Designing an antibody Fv against a Kineosporia DivIVA domain-containing protein

The target is a DivIVA domain-containing protein from Kineosporia, possibly a single domain of it: MAKKLFPVVLRGYDTDQIDELFTRIDEVLANGDADARAAVREELKSTVFTFAARGYPPTDVAMAVDQRLSALS

The starting Fv, with each chain numbered sequentially: VH: QVQLVQSGAEVKKPGASVKVSCKASGYTLTSRLKHWVRQAPGQGLEWMGRILLNRGRTKYAPRLQDRVTMTRDTSTSTVYMELSSLRSEDTAVYYCARNYNFFQIAYWGQGTTVTVSS VL: DVVMTQSPLSLPVTLGQPASISCKSSQSLHHEFGSHLLHWFQQRPGQSPRRLIYKASERDSGVPDRFSGSGSGTDFTLKISRVEAEDVGVYYCMQGFLIPPTFGQGTRLEIK

Modelled complex:
């Protein structure tokens, strides 16, 4: 059973989209080269998240995005 | 250059099941979300659901959730869509598709024709 | 679910002339930072769909600049400045704002 990054709330961001993206970014942070880091940094900066009836709170996601952008810089 | 290659055409009787495969080649940093979309003859596109390849987590269209099951095999980068209790209105081309790096459905497999006839 | 309505459903066009396709959503697709999660797909005869435009106005890589998208809120337009023979096919809009993603009915473009 996969651990959720944040509490699930009504009308939040799509959990699968976020889990998938953050997993790829965290793999690059652990083992990626400069090209991989640049690629996922651009993806993260440009991503606009889809809403779901139940999903992650937008404020928690925004904080987690900022943390990852800082780590990728 | 990720290509999505689907299994071949199927002919089924009402009440049977069909399982369609979709293999991703060239996997690297591309999205691991795979979608299934179908298109009945002369009709538009209907989203069926999606699966997260690396985790197996699924989300199905409410109209199909009682009859659709999506699975995956991470070792072969393959996802599967199984539709049970087939009816004639399930006759369609079934597509797998993936998100582009920025989100949303962007790249599609070649399609798999499923014909349900008595 | 968000309902997507296209018009016209059939669009005969003379080669070299412009074409315009309308797509309307049952609710606003406006997202944070001014983005609209509305996308356009082309399906040539016998082929899989291909994305042309994402986020209402952004052309995908390799898409000719004769294709353009515009609109906001609930009203969106795909334009082809000069129709070519290879543009024959069915065009779909899709919203990615709220799960489940939903498509318009399609607009069949033909050369007359």
């Amino acid at each position: 059973m996969a651990k959720k990054l944040f509490p699930v709330v009504l009308r939040g961001y799509d959990t699968d989209q976020i889990d998938e993206l953050f997993t790829r970014i965290d793999e690059v942070l652990a083992n990626g080269d400069a090209d991989a880091r640049a690629a996922v940094r651009e993806e993260l900066k440009s991503t606009v998240f889809t809403f779901a009836a139940r999903g992650y709170p937008p404020t928690d996601v925004a904080m987690a995005v900022d943390q990852r952008l800082s780590a990728l810089s | 250059q990720v290509q999505l290659v689907q299994s071949g055409a199927e002919v089924k009787k009402p009440g049977a099941s069909v399982k369609v495969s979709c293999k991703a080649s060239g996997y690297t940093l591309t999205s691991r979300l795979k979608h299934w979309v179908r298109q009945a003859p002369g009709q538009g596109l209907e989203w069926m659901g999606r699966i997260l390849l690396n985790r197996g987590r699924t989300k199905y269209a409410p109209r199909l959730q009682d009859r659709v099951t999506m699975t995956r095999d991470t070792s072969t980068s393959t996802v599967y869509m199984e539709l049970s209790s087939l009816r004639s209105e399930d006759t369609a081309v079934y597509y797998c598709a993936r998100n582009y790096n920025f989100f949303q459905i962007a790249y599609w497999g070649q399609g798999t024709t499923v014909t349900v006839s008595s | 679910d968000v309902v997507m309505t296209q018009s016209p459903l059939s669009l005969p066009v003379t080669l070299g002339q412009p074409a315009s396709i309308s797509c309307k959503s049952s609710q606003s697709l406006h997202h944070e930072f001014g983005s609209h999660l509305l996308h356009w797909f082309q399906q040539r005869p016998g082929q899989s769909p291909r994305r042309l435009i994402y986020k209402a106005s952004e052309r995908d890589s390799g898409v000719p600049d004769r294709f353009s998208g515009s609109g906001s809120g609930t009203d969106f337009t795909l334009k082809i400045s000069r129709v070519e023979a290879e543009d024959v096919g069915v065009y779909y809009c899709m919203q990615g704002f709220l799960i489940p993603p939903t498509f318009g009915q399609g607009t069949r473009l033909e050369i007359k």

All structures and binding changes here are computational predictions, not experimental observations.

1. The starting Fv is the initial reference, meaning the best design so far. The first replacement is light L98Q, at a leucine that rests against target F51 and A52. The predicted consequence is weakened binding, so the leucine stays. Glutamine hydrogen bonds to target R11, and light K55 gains a hydrogen bond to the backbone of target S46, but the leucine's packing is gone. The new polar contacts probably do not repay the loss of nonpolar contact with this loop.

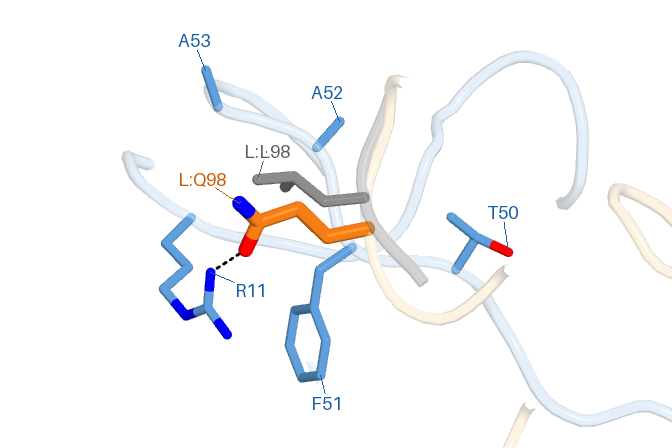
Light L98Q, with the old side chain in gray, the new one in orange, and target R11, T50, F51, A52 and A53 in blue. In every panel, a dashed line is a polar contact in that particular model; some don't hold up in repeat predictions, and the text doesn't count them.

2. Light E32F puts phenylalanine in place of a glutamate that hydrogen bonds to target Y13. The prediction places it far below the reference, and it is dropped. The complex cannot be modelled reliably, so there are no new contacts to read. Phenylalanine cannot make the glutamate's hydrogen bond, but its bulk or the lost charge could matter as well.

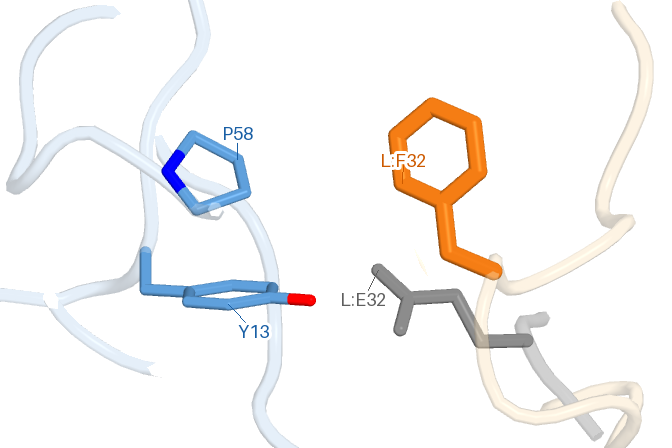
Light E32F, shown with target Y13 and P58.

3. Light E32W + light G96L changes the same partner of target Y13, along with a glycine whose backbone hydrogen bonds to target T50. This design is predicted to underperform the reference, and neither replacement is kept. Its pose is again too uncertain to interpret. An aromatic ring at light 32 is a reasonable suspect given design 2, though the leucine's effect cannot be separated out.

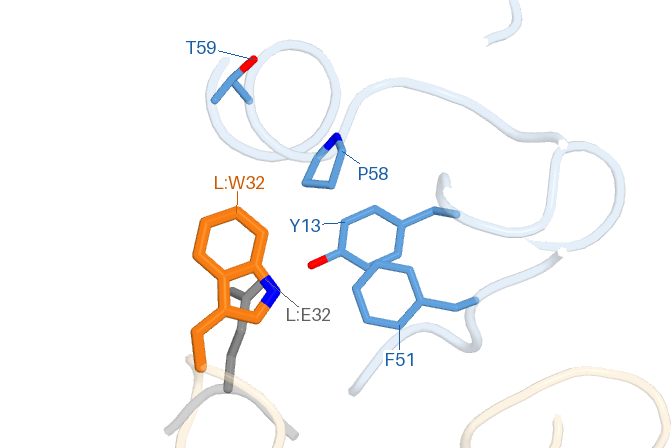
Light E32W, shown with target Y13, F51, P58 and T59.

4. Heavy L52F enlarges a CDR-H2 leucine that lies against target E20. The computed result is strengthened binding, and this design becomes the reference. The ring reaches target D16 and Q17 as well as E20, while heavy F102 loses its contact with target S46. Even charged and polar side chains offer methylene groups to pack against, and a broad ring probably covers this turn of helix better than leucine does.

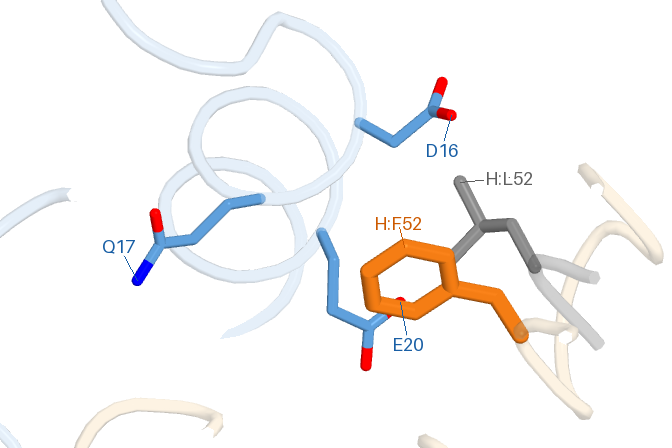
Heavy L52F, shown with target D16, Q17 and E20.

5. Heavy N54R replaces an asparagine that only grazes target E20. Modelling puts it level with the reference, which stays unchanged. Arginine forms a salt bridge with target E27, without a clear benefit. The attraction may be offset by the cost of desolvating the charges and holding a flexible side chain in place.

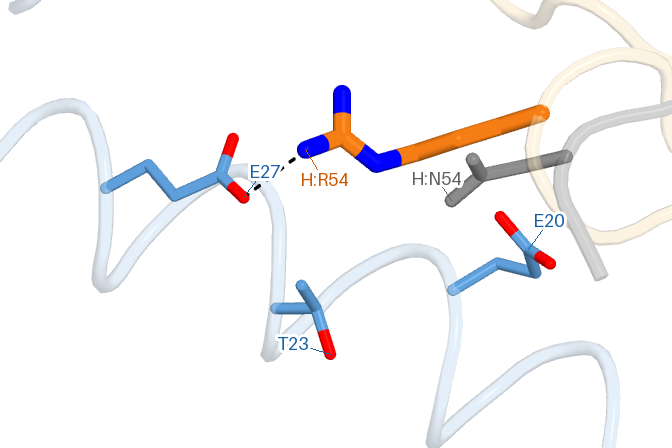
Heavy N54R, shown with target E20, T23 and E27.

6. Heavy S31D + heavy N54I changes a serine with no consistent target contact and the same asparagine at the edge of target E20. In predicted binding, the pair outperforms the reference, so both replacements are carried forward with heavy F52. Isoleucine nestles against target E20, T23 and R24, and the backbones of heavy L53, I54 and R55 all hydrogen bond to target E20. Heavy T30 also gains contact with target E43, while heavy D31 finds no lasting partner. The contacts suggest that isoleucine seats CDR-H2 on the helix, but neither replacement is tested alone, so the credit belongs to the pair.

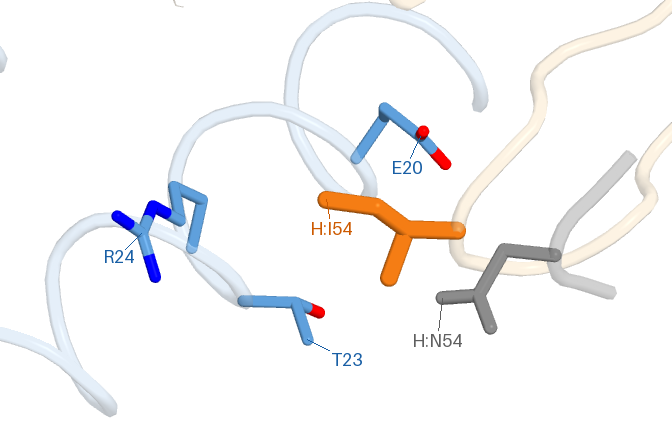
Heavy N54I, shown with target E20, T23 and R24.

7. Heavy R55S shortens an arginine that lies along target D19 and E20, hydrogen bonds to target T23, and bonds to E20 through its backbone. The expected consequence is weaker binding, and the arginine is retained. Serine makes just a hydrogen bond to target E20. Heavy R32 also loses its packing with target E20 and its salt bridge to target E43, and heavy F52 leaves target Q17. The long, positive side chain probably both suits this acidic surface and helps position its neighbours.

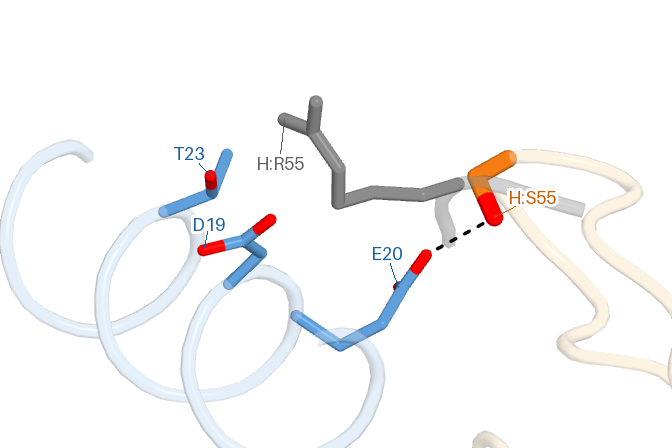
Heavy R55S, shown with target D19, E20 and T23.

8. Heavy F52H + light E32R alters the ring covering target D16, Q17 and E20, and reverses the charge of the glutamate bonded to target Y13. The calculation ranks this design far below the reference, and it is discarded. Histidine trades the broad packing for a hydrogen bond to target E20, while arginine merely brushes target Y13, V48 and A62. Nearby contacts rearrange, with heavy R32 leaving target R24 and pairing with target E27. Two separate patches are disturbed, and either or both could account for the drop.

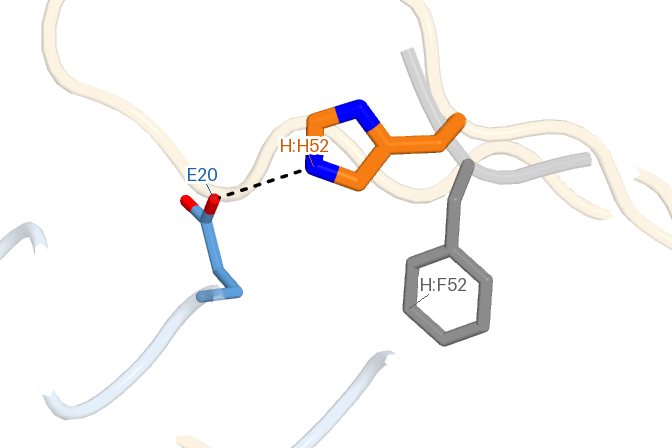
Heavy F52H, shown with target E20, with the old binder superimposed on the new pose.

9. Heavy L29V + heavy F103Y changes a leucine in marginal contact with target A39 and a phenylalanine that has no regular partner in the reference. The design's modelled binding falls short of the reference, so both are left as they were. Tyrosine meets target T50 and heavy R50 adds packing with target D16, but valine holds no contact. Heavy T30, R32 and I54 lose packing with target E43, E20 and T23, respectively. Those losses may outweigh the gains, though which replacement causes them is unclear.

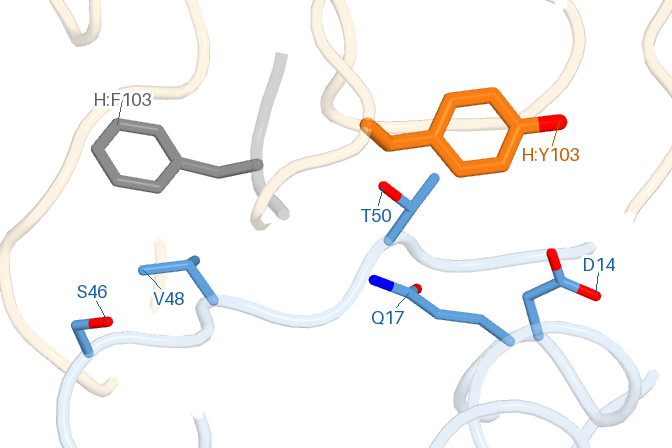
Heavy F103Y, shown with target D14, Q17, S46, V48 and T50.

10. Light G96N adds a side chain to a glycine that now only skims target T50. The predicted consequence is preserved binding, and the reference stands. The asparagine's backbone hydrogen bonds to T50, and heavy F102 gains contact with target E20 and E43. Meanwhile heavy R32 and R55 lose packing with target E20, and light E32 loses its bond to target Y13. Gains and losses may cancel, which also suggests that the Y13 bond alone does not explain design 2.

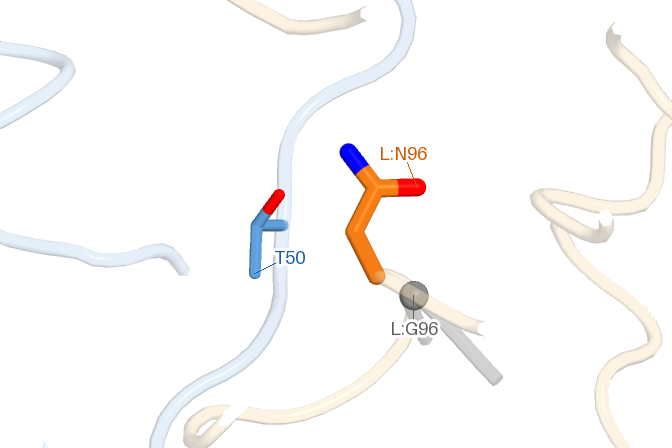
Light G96N, shown with target T50.

11. Heavy I54R + light H31F replaces the isoleucine seated on target E20, T23 and R24, and a histidine that touches target Y13, V48 and F51 while hydrogen bonding to the backbone of target F49. The prediction places the pair far below the reference, and neither is adopted. Arginine again reaches target E27, but the isoleucine's packing disappears, as do the backbone bonds from heavy 53 and 54 to target E20. Phenylalanine contacts target Y13, V48 and F49, yet lacks the ring nitrogen needed for the hydrogen bond. Both may contribute, since arginine now displaces a well-packed residue, whereas in design 5 it replaced an asparagine with little to lose.

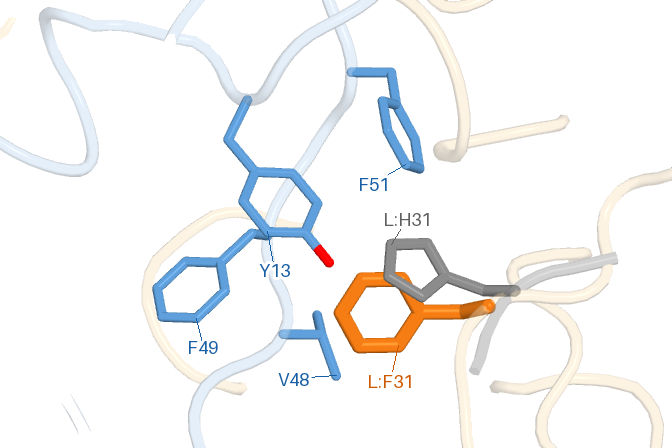
Light H31F, shown with target Y13, V48, F49 and F51.

12. Heavy F103N puts a small amide in place of the CDR-H3 phenylalanine that lacks a stable target contact. Its computed binding parallels the reference, so it is not carried forward. Asparagine hydrogen bonds to target T50, perhaps only exchanging bonds with water for one of similar worth. The ring appears dispensable here.

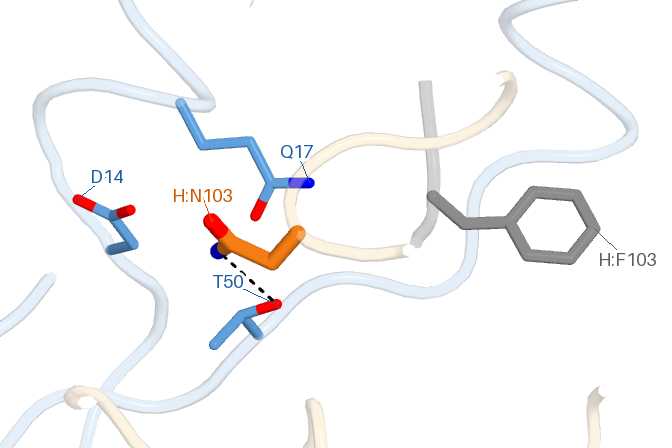
Heavy F103N, shown with target D14, Q17 and T50, with the old binder superimposed on the new pose.

13. Light G96D introduces an acid at the glycine on the fringe of target T50. The modelled effect is essentially unchanged binding, and glycine stays. As with asparagine, the backbone hydrogen bonds to T50. Heavy F102 gains contact with target Q17 and E20, and heavy F103 with target T47. The position seems to tolerate small polar side chains, but the contacts do not explain why these additions bring no gain.

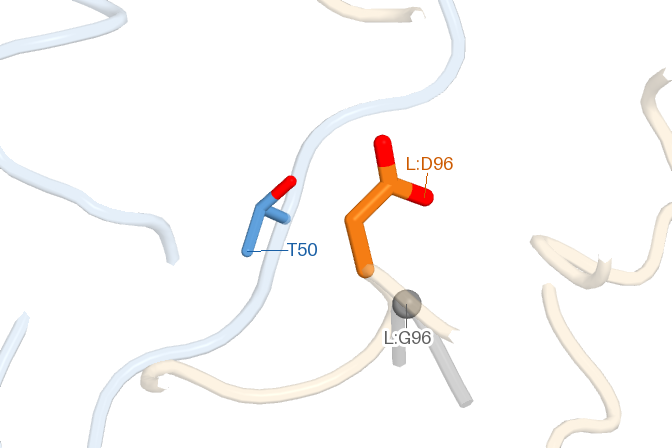
Light G96D, shown with target T50.

14. Light L37Y enlarges a leucine that sits against target V48. Modelling ranks it below the reference, so leucine is kept. Tyrosine still touches V48 and adds a hydrogen bond to the backbone of target F49. However, light H31 loses those same two interactions and bonds to target Y13 instead, while light E32 loses its own bond to Y13. The larger ring seems to make its contact by displacing a well-placed neighbour.

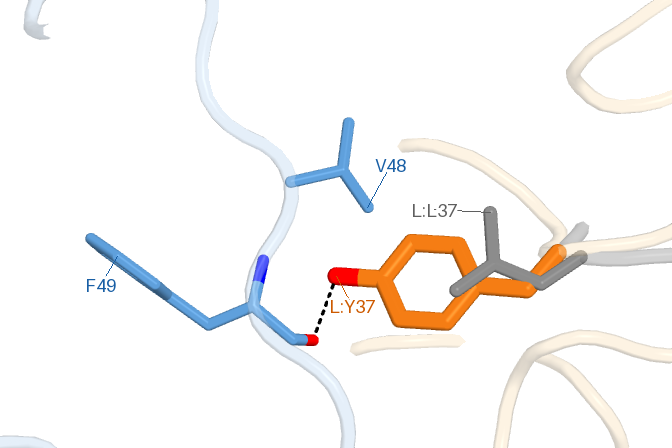
Light L37Y, shown with target V48 and F49.

15. Heavy R55E + light E32W reverses the charge of the arginine lying over target D19, E20 and T23, and replaces the glutamate bonded to target Y13. This design is predicted to underperform the reference by a wide margin and is set aside. The new glutamate sits close to target E20, where repulsion is likely, and tryptophan finds no stable contact. Heavy R32 gains a salt bridge to target E20, but heavy T30, R32 and F52 each lose some packing. Both positions were sensitive to single replacements earlier, so both may share the blame.

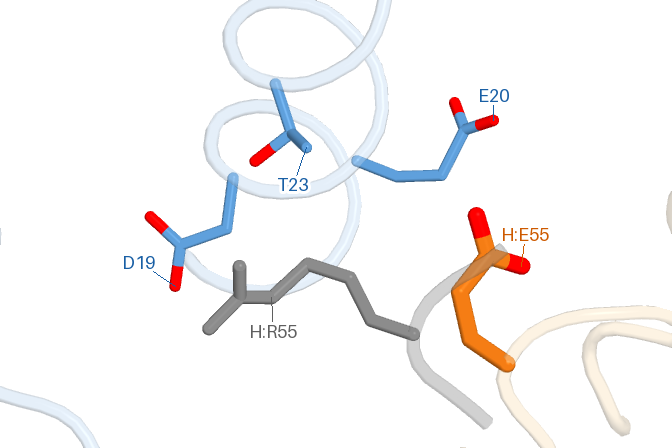
Heavy R55E, shown with target D19, E20 and T23.

16. Heavy F102T shrinks a phenylalanine that leans on target T47. The expected consequence is preserved binding, and the reference is unchanged. Threonine touches T47 too, which suggests that this contact does not need a large aromatic side chain.

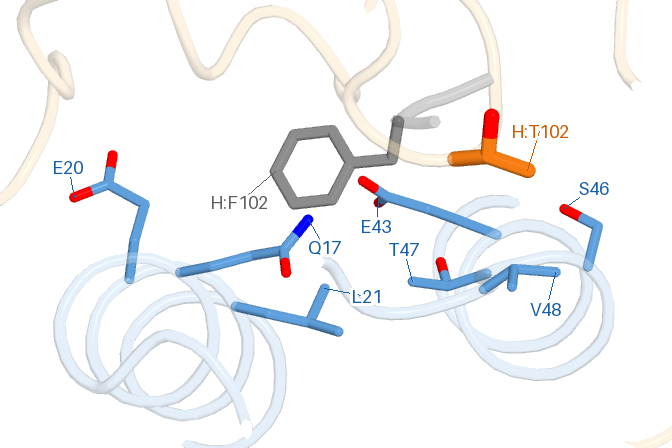
Heavy F102T, shown with target residues including E43, S46, T47 and V48.

17. Heavy F52D + heavy I54V changes two residues that together cover target D16, Q17, E20, T23 and R24. The calculation puts the design below the reference, and it is dropped. Aspartate scarcely reaches target E20, valine has no persistent contact, and heavy L53 loses its backbone bond to E20. Heavy R32 switches its salt bridge from target E43 to E27. Smaller side chains probably leave the helix poorly covered, and an added acid is unlikely to suit it, though the two effects are not separated.

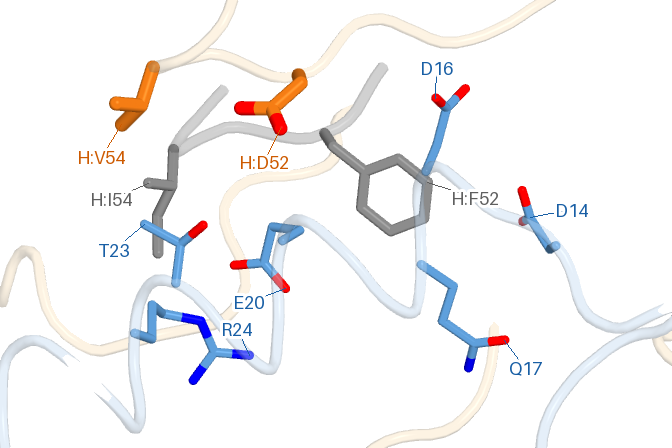
Heavy F52D + heavy I54V, shown with target D14, D16, Q17, E20, T23 and R24.

18. Heavy R50E + heavy F103I replaces an arginine that forms salt bridges with target D14 and D16, along with the unengaged CDR-H3 phenylalanine. Predicted binding trails the reference, and neither replacement is kept. Glutamate puts a negative charge beside target D14, and isoleucine remains unengaged. Heavy K59 takes over both salt bridges, apparently without making up the loss. Charge reversal is the likelier cause, since heavy 103 tolerated asparagine, but this design does not isolate it.

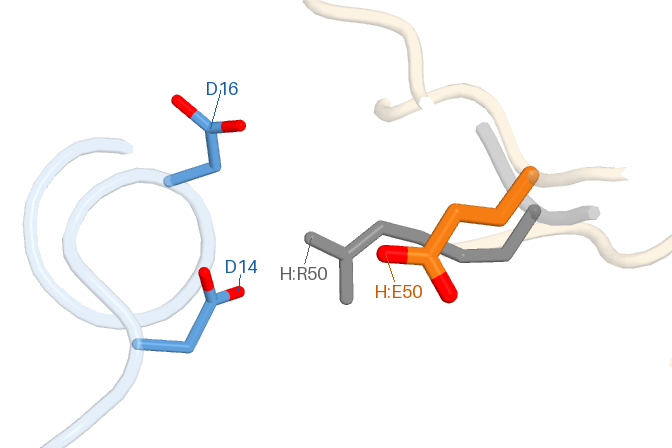
Heavy R50E, shown with target D14 and D16.

The best design overall is design 6, which carries heavy S31D + heavy L52F + heavy N54I and an unchanged light chain. It is predicted to bind far better than the starting Fv, and its interface is modelled with confidence.

Its sequence is: VH: QVQLVQSGAEVKKPGASVKVSCKASGYTLTDRLKHWVRQAPGQGLEWMGRIFLIRGRTKYAPRLQDRVTMTRDTSTSTVYMELSSLRSEDTAVYYCARNYNFFQIAYWGQGTTVTVSS VL: DVVMTQSPLSLPVTLGQPASISCKSSQSLHHEFGSHLLHWFQQRPGQSPRRLIYKASERDSGVPDRFSGSGSGTDFTLKISRVEAEDVGVYYCMQGFLIPPTFGQGTRLEIK

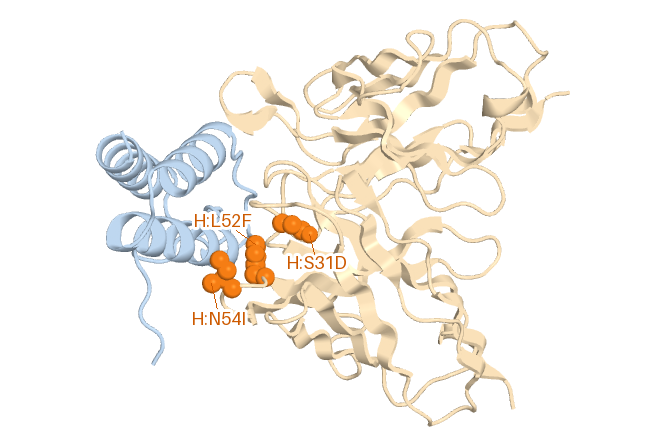
The final complex, with the target in pale blue, the binder in pale orange, and side chains that differ from the start as orange spheres.

On the target helix running from D16 to R24, the predictions favor hydrophobic packing flanked by positive charge. That means phenylalanine at heavy 52 and isoleucine at heavy 54 (tested alongside heavy D31), with the CDR-H2 backbone hydrogen bonding to target E20. Arginines at heavy 50, 55 and 57 meet the acidic patch of target D14, D16, D19 and E20, although heavy 57 is supported only by its modelled contacts.

At target Y13 and the loop from V48 to A52, the predictions favor keeping the light chain's fit: a hydrogen-bonding histidine at light 31, glutamate at light 32, and leucines at light 37 and 98. The backbones of light F97 and I99 also pair with that of target F51. Heavy 102, heavy 103 and light 96 accept the small polar residues tried, without a predicted gain.

The designs predicted to bind less well suggest avoiding acids facing the acidic patch, smaller side chains at the CDR-H2 contacts, and aromatic or positive residues at light 32. They also argue against adding a hydrogen bond or salt bridge at the expense of existing packing.